# Fitting a nanobody to a MarR family regulator

How can a binder grip a surface where charged side chains and exposed backbone lie beside aromatic and aliphatic groups? It must cover the greasy parts without stranding polar groups away from water. This site, on a MarR family transcriptional regulator from Spirochaetia, poses that problem to a nanobody. All structures and outcomes here are computed predictions, not assay results.

Target sequence: MYTSLARYLAILHRHNQRYLNQVLKPYSLTSGEVGFLMSLYQAEGQTQEELSTALVIDKAATARALKVLIDKGFVTRTQDERDKRCNRIHLTEHAKALEAELTNRVRRWNQNLTERLGKELYEQICAHLASIQKELS

Starting nanobody: QVQLQESGGGLVQAGGSLRLSCAASGNTFSLNTMGWYRQAPGKEREFVAAITRAGVASYADSVKGRFTISRDNAKNTVYLQMNSLKPEDTAVYYCASTAKEYWGQGTQVTVSS

Backbone model:
Amino acid sequence: MYTSLARYLAILHRHNQRYLNQVLKPYSLTSGEVGFLMSLYQAEGQTQEELSTALVIDKAATARALKVLIDKGFVTRTQDERDKRCNRIHLTEHAKALEAELTNRVRRWNQNLTERLGKELYEQICAHLASIQKELS
Amino acid sequence: QVQLQESGGGLVQAGGSLRLSCAASGNTFSLNTMGWYRQAPGKEREFVAAITRAGVASYADSVKGRFTISRDNAKNTVYLQMNSLKPEDTAVYYCASTAKEYWGQGTQVTVSS
Repeated sequence: MYTSLARYLAILHRHNQRYLNQVLKPYSLTSGEVGFLMSLYQAEGQTQEELSTALVIDKAATARALKVLIDKGFVTRTQDERDKRCNRIHLTEHAKALEAELTNRVRRWNQNLTERLGKELYEQICAHLASIQKELS
Repeated sequence: QVQLQESGGGLVQAGGSLRLSCAASGNTFSLNTMGWYRQAPGKEREFVAAITRAGVASYADSVKGRFTISRDNAKNTVYLQMNSLKPEDTAVYYCASTAKEYWGQGTQVTVSS
């Protein structure tokens, strides 16, 4: 009997999205927005194109999410001096002050999975998925 | 455009309280996150607190638990309730928009020991 990894990934992704929307509601953030913040907490000053590529989200959806984050006061956008087509995205002090809280909320999903699977198995799964993701980039 | 006007500063003894107000006028409907910043003599301006239109607040570590930011969207006004004030809180307090494109003129807060 064949197990469909694609089906499980799709279903778990939807559960993760639902979880994130629920726990981020007090911050007026959604699952579609928080991924950009998590990427920026790792490396501030990325361009819109770099964020789109890193998250594998199309350019139009990226622009819409970033506009929402700008409107909500989490990021600002500056034009690159040498390339006016290039916009760099920066975290506001509001976003930086909330980093620990938001990261903790996002990380709790993974902590729950670790508890269910055990640390060793969880890490093995992540390592294999990361290897596949790197090859597909 | 947007104009920001702070009020409520003054002289207060350590341990006391003050409430600052920031009234916004002009094209204020586009304003989202507003914040308070402060600058003491000889120091760089520092972040104090910010609040989104939806009421989501954030604070600098130095003021957590002592200061509370709030807003009244109908009045286009943001407030900073400052409790348990310390001499180290002495500064000019500025109200500003998220992108720091609009600033008030500042209000002096002086905390005496």

Numbering is sequential along each chain and follows no antibody scheme. Replacements are always in the binder, and each variant is compared with the parent sequence, the best design so far.

## F29->S, A54->F, A57->P

Q: How does this variant fare against the parent sequence?

A: It is predicted to fare far worse. Originally, F29 in CDR1 has no steady partner, while in CDR2, A54 grazes target S28 and A57 grazes target H94 and L98. The variant cannot be placed confidently. Phenylalanine's bulk or proline's rigidity may disturb CDR2, but neither is tested alone.

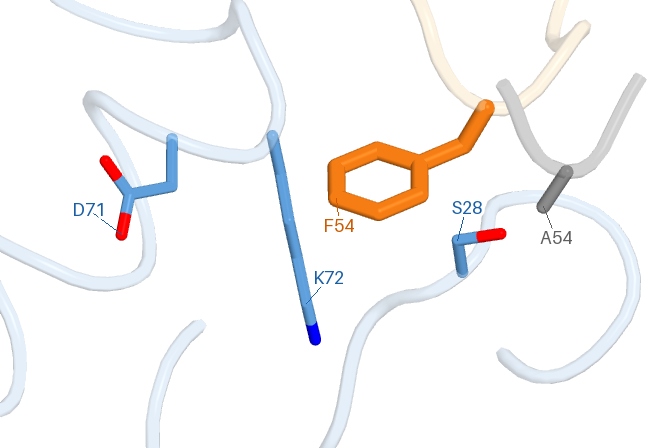
A54->F near target S28, D71 and K72, with the old side chain gray, the new one orange and target residues blue. Throughout, dashed lines are the polar contacts of just the one model drawn; the text counts only contacts that most of the models share.

## V56->Y

Q: Is V56->Y bad news for predicted binding?

A: Yes, very bad news. V56 in CDR2 rests against target Y27, whereas the tyrosine variant finds no reliable pose. This spot probably suits a compact hydrophobic group better than a large ring.

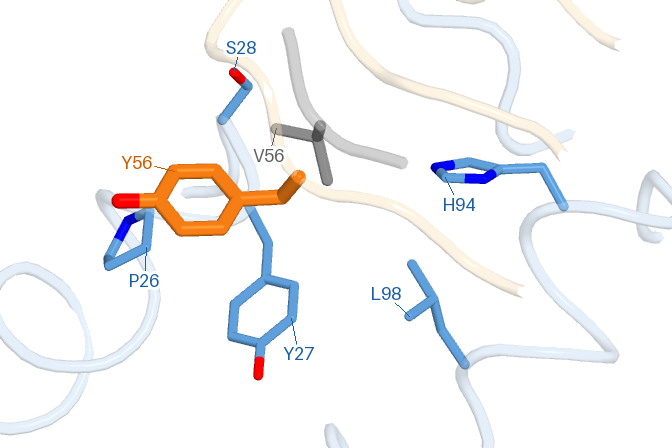
V56->Y beside target Y27, H94 and L98.

## A50->Q, V56->I, Y59->E

Q: Do these replacements tighten or loosen the modelled complex?

A: They loosen it greatly. In the parent's CDR2, A50 meets target H94, V56 meets target Y27 and Y59 skims target A97. No convincing arrangement survives. Crowding by glutamine or isoleucine is plausible, though the added charge could also matter.

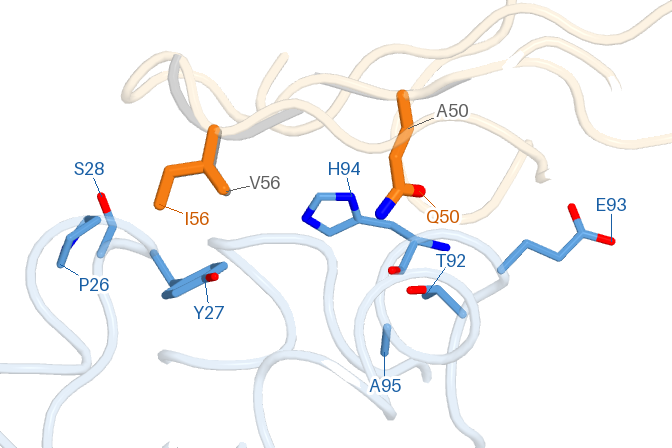
V56->I and A50->Q laid onto the parent's pose, near target Y27 and H94.

## N32->Y, S58->A

Q: How does this pair fare against the target?

A: Far worse, by prediction. In the parent, N32 in CDR1 hydrogen-bonds to the backbone of target D71, and S58 in CDR2 to target H94. Alanine lacks serine's hydroxyl and tyrosine lacks asparagine's short amide, which may explain why the variant has no trustworthy placement.

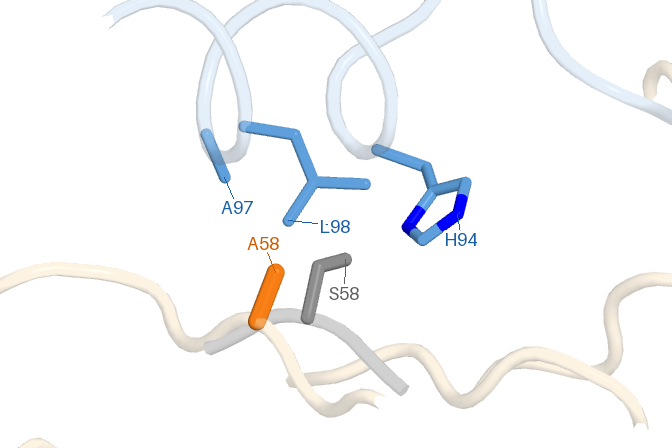
S58->A beside target H94, A97 and L98.

## N32->D, T33->K

Q: Are these CDR1 charges bad news for binding?

A: Yes, the predicted loss is large. N32 and T33 hydrogen-bond to the target backbone at D71 and K72, respectively; with the replacements, the pose becomes uncertain. Aspartate may be repelled by target D71, and lysine may be too long.

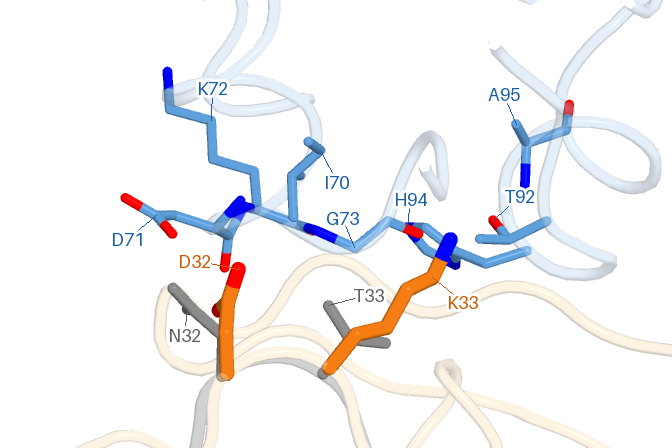
N32->D and T33->K laid onto the parent's pose, near target D71, K72 and H94.

## F29->S, T33->V

Q: In the model, does this pair tighten or loosen the complex?

A: It tightens it, and the variant becomes the parent sequence. Position 29 still has no steady partner. V33 lies against target G73, giving up threonine's hold on target K72 and H94. A50's contact with target H94 and K100's salt bridge to target E93 also disappear, so the contacts do not readily explain the gain.

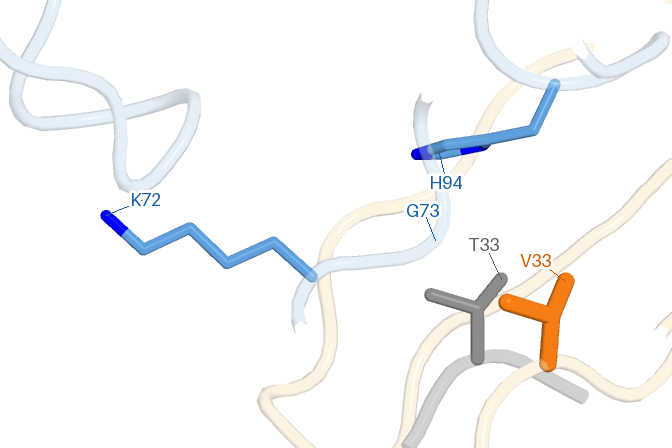
T33->V beside target K72, G73 and H94.

## A54->E, A99->N

Q: How does this variant compare with its parent?

A: It is predicted to fare better, and both replacements are carried forward. E54, like alanine, only brushes target S28, and position 99 in CDR3 remains without a stable contact. K100 regains its salt bridge to target E93, perhaps through a shift in CDR3.

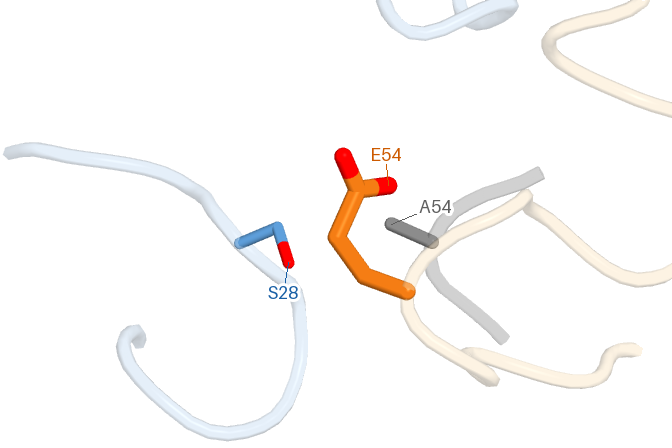
A54->E beside target S28.

## V56->G, S58->N

Q: Is this CDR2 pair bad news for predicted binding?

A: Yes, severely so. No dependable pose emerges. Glycine removes the side chain that meets target Y27, and asparagine may fit poorly where serine sits against target H94 and L98. Either could be responsible.

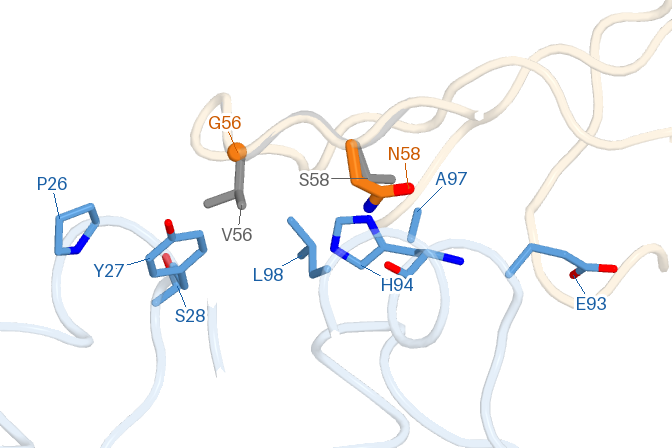
S58->N and V56->G laid onto the parent's pose, near target Y27, H94 and L98.

## N32->R, E54->L

Q: Do these replacements tighten or loosen the computed complex?

A: They loosen it sharply. Arginine replaces the amide bonded to target D71's backbone, and leucine puts a greasy group by polar target S28. Without a credible pose, the cause stays unresolved.

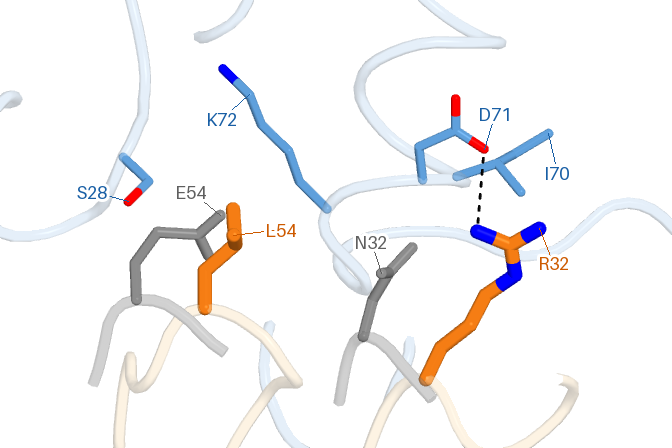
N32->R and E54->L near target S28, D71 and K72.

## S29->D, V33->A, N99->A

Q: How does this trio fare against the target?

A: It fares better in the prediction and becomes the parent sequence. D29 makes no lasting contact, A33 touches target G73 more lightly than valine, and A99 grazes target T76. E54 now settles against target S28, while K100's salt bridge is lost. Smaller side chains may let the binder seat differently, but no single replacement earns the credit.

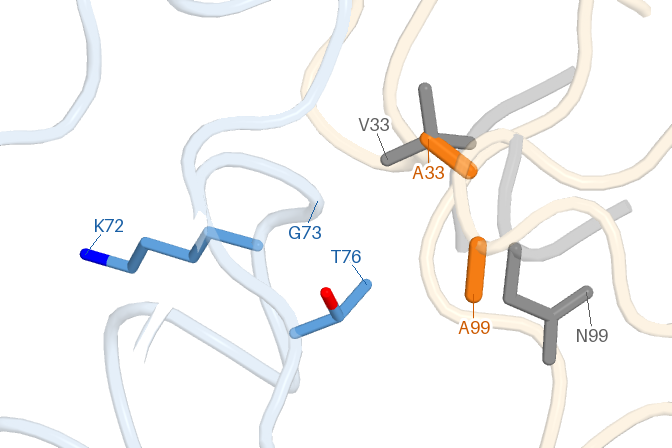
V33->A and N99->A near target K72, G73 and T76.

## N32->R

Q: Is N32->R alone bad news for binding?

A: Yes, predicted binding weakens. In this parent, N32 lightly skirts target I70 through G73. Arginine leans on target D71 but forms no salt bridge, suggesting that a short amide suits this stretch better than a long cation.

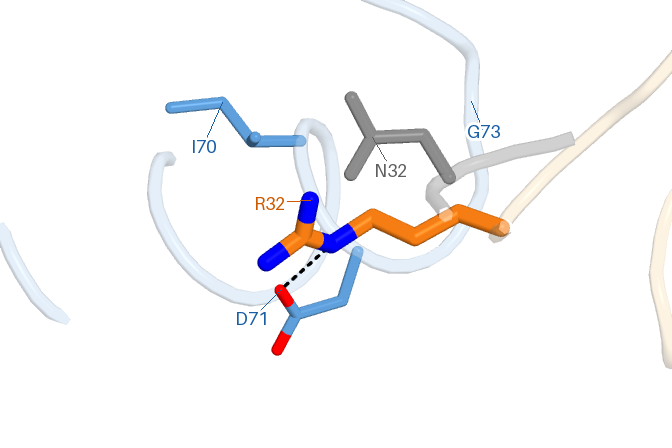
N32->R beside target I70, D71 and G73.

## T98->S

Q: Does T98->S tighten or loosen the modelled complex?

A: Neither; it is about unchanged, and the parent sequence stays. This CDR3 residue still brushes target G73 and T92 but no longer target H94. Elsewhere, framework Y37 meets target E93 and V56 reaches target H94. Threonine's methyl group apparently adds little overall.

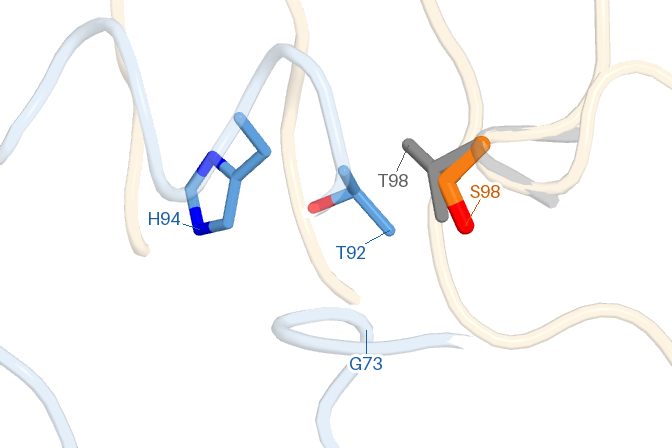
T98->S beside target G73, T92 and H94.

## T98->Y

Q: How does the T98->Y variant fare?

A: It is predicted to fare far worse. Tyrosine presses on target G73 and T92, which threonine only skims, while N32 gains contact with target K72 and V56 with target H94. These additions do not explain the loss; the ring may strain the fit.

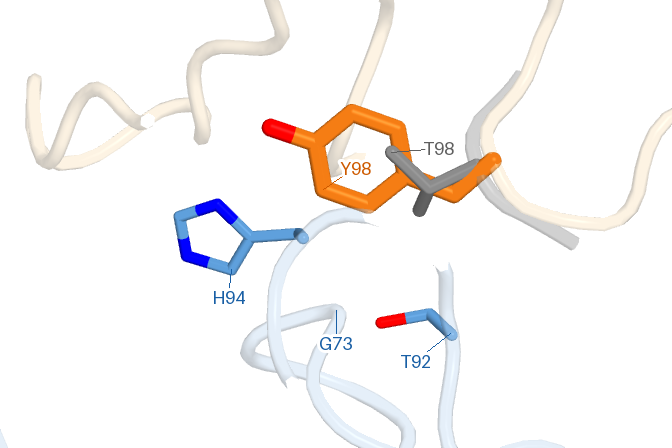
T98->Y beside target G73, T92 and H94.

## N32->K, V56->T, T98->N

Q: Is this combination bad news for predicted binding?

A: Yes, very bad news. The binder has no clear placement. Threonine brings a hydroxyl to valine's hydrophobic contact with target Y27, a plausible cost, but lysine near target D71 and asparagine near target T92 may contribute.

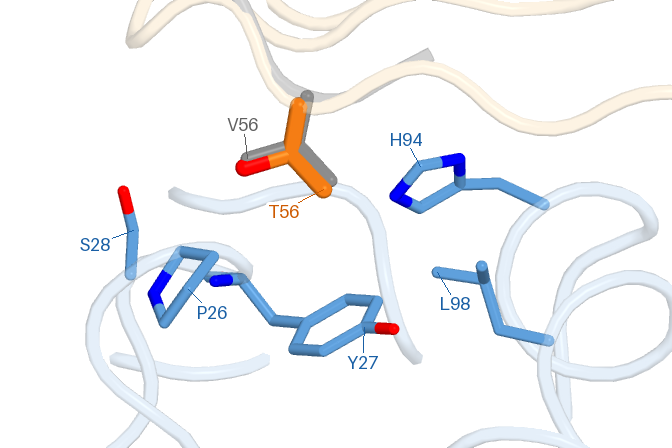
V56->T beside target Y27, H94 and L98.

## A50->S, E54->Q

Q: In the model, does this pair tighten or loosen the complex?

A: It loosens it. S50 keeps only a trace of alanine's contact with target H94, while Q54 stays against target S28 but lacks glutamate's charge. Either change may outweigh the gains elsewhere, which include K100's salt bridge to target E93.

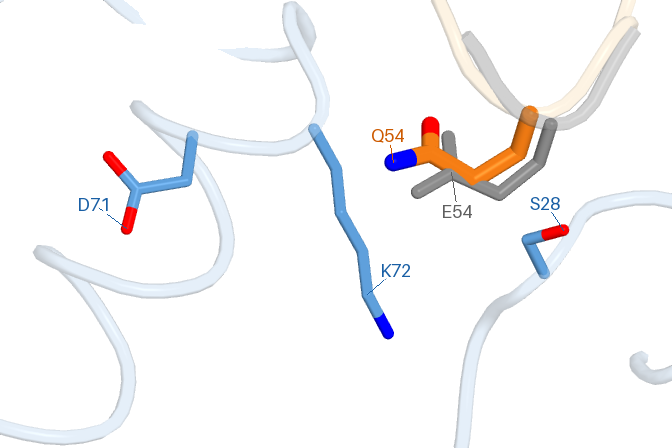
E54->Q near target S28, D71 and K72.

## T98->V

Q: How does the T98->V variant fare?

A: It is predicted to fare better, and valine is carried forward. A glancing touch on target T92 becomes close packing. Valine swaps threonine's hydroxyl for a methyl, so it probably supplies nonpolar surface without tyrosine's bulk.

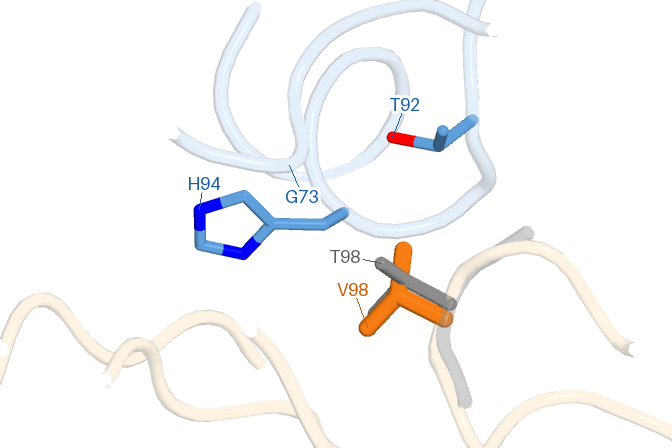
T98->V beside target G73, T92 and H94.

## A33->L, V98->T

Q: Is this pair bad news for binding?

A: Yes, weaker binding is expected. Leucine reaches target G73 and H94, but T98 lets go of target T92, and F47, A50 and E54 lose their packing with target A97, H94 and S28, respectively. Leucine may wedge the surfaces apart, although losing valine could suffice.

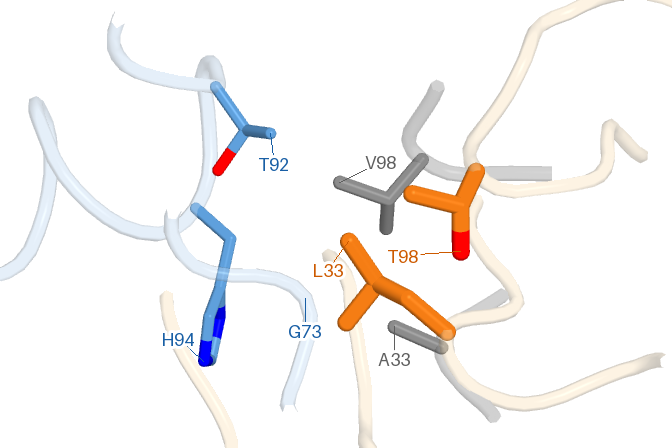
A33->L and V98->T near target G73, T92 and H94.

## V98->T, K100->S

Q: Do these replacements tighten or loosen the modelled complex?

A: They loosen it. T98 keeps the contact with target T92 here, while S100 loses lysine's faint touch on target E93. New contacts from Y37 and V56 do not compensate. A preference for nonpolar valine would fit, but K100->S may share the cost.

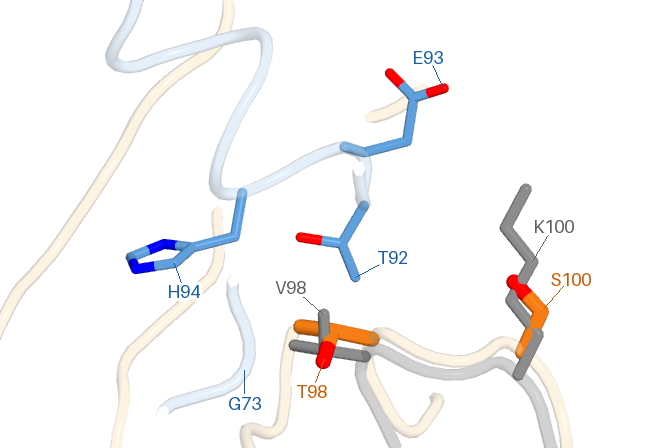
V98->T and K100->S near target T92, E93 and H94.

## What this target wants

The best design is the T98->V variant, which differs from the start by F29->D, T33->A, A54->E and T98->V. It is predicted to bind far better than the starting nanobody, with a confidently modelled interface.

Final sequence: QVQLQESGGGLVQAGGSLRLSCAASGNTDSLNAMGWYRQAPGKEREFVAAITREGVASYADSVKGRFTISRDNAKNTVYLQMNSLKPEDTAVYYCASVAKEYWGQGTQVTVSS

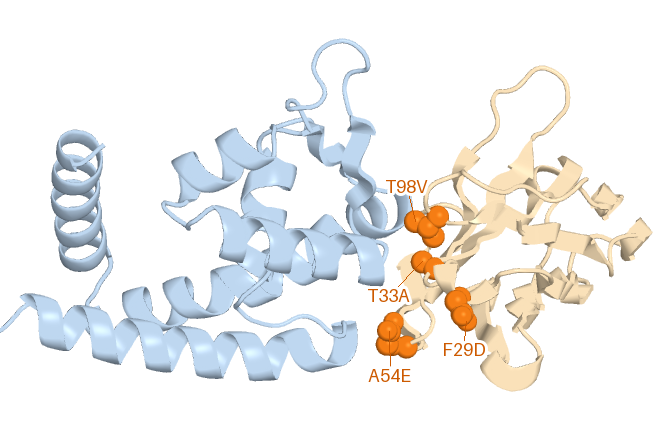
The whole final complex, with the target pale blue, the binder pale orange and side chains that differ from the start as orange spheres.

The predictions favor compact binder side chains around target H94: A50, T52 and S58, whose hydroxyl provides a hydrogen bond. Hydrophobic support comes from V56 on target Y27, V98 on target T92 and framework F47 on target E93 and A97. On the polar side, N32's short amide bonds to target D71's backbone, and acidic E54 meets target S28 and forms a salt bridge with target K72. Small, nonpolar residues at binder position 33 accompany gains, while K100's salt bridge appears dispensable.

The predictions disfavor tyrosine at binder positions 56 and 98 and arginine at 32. Less certainly, since the evidence comes from combined replacements, they discourage long side chains at 33, polar ones at 50 and replacing S58. Overall, they favor a close fit of modest side chains over added bulk.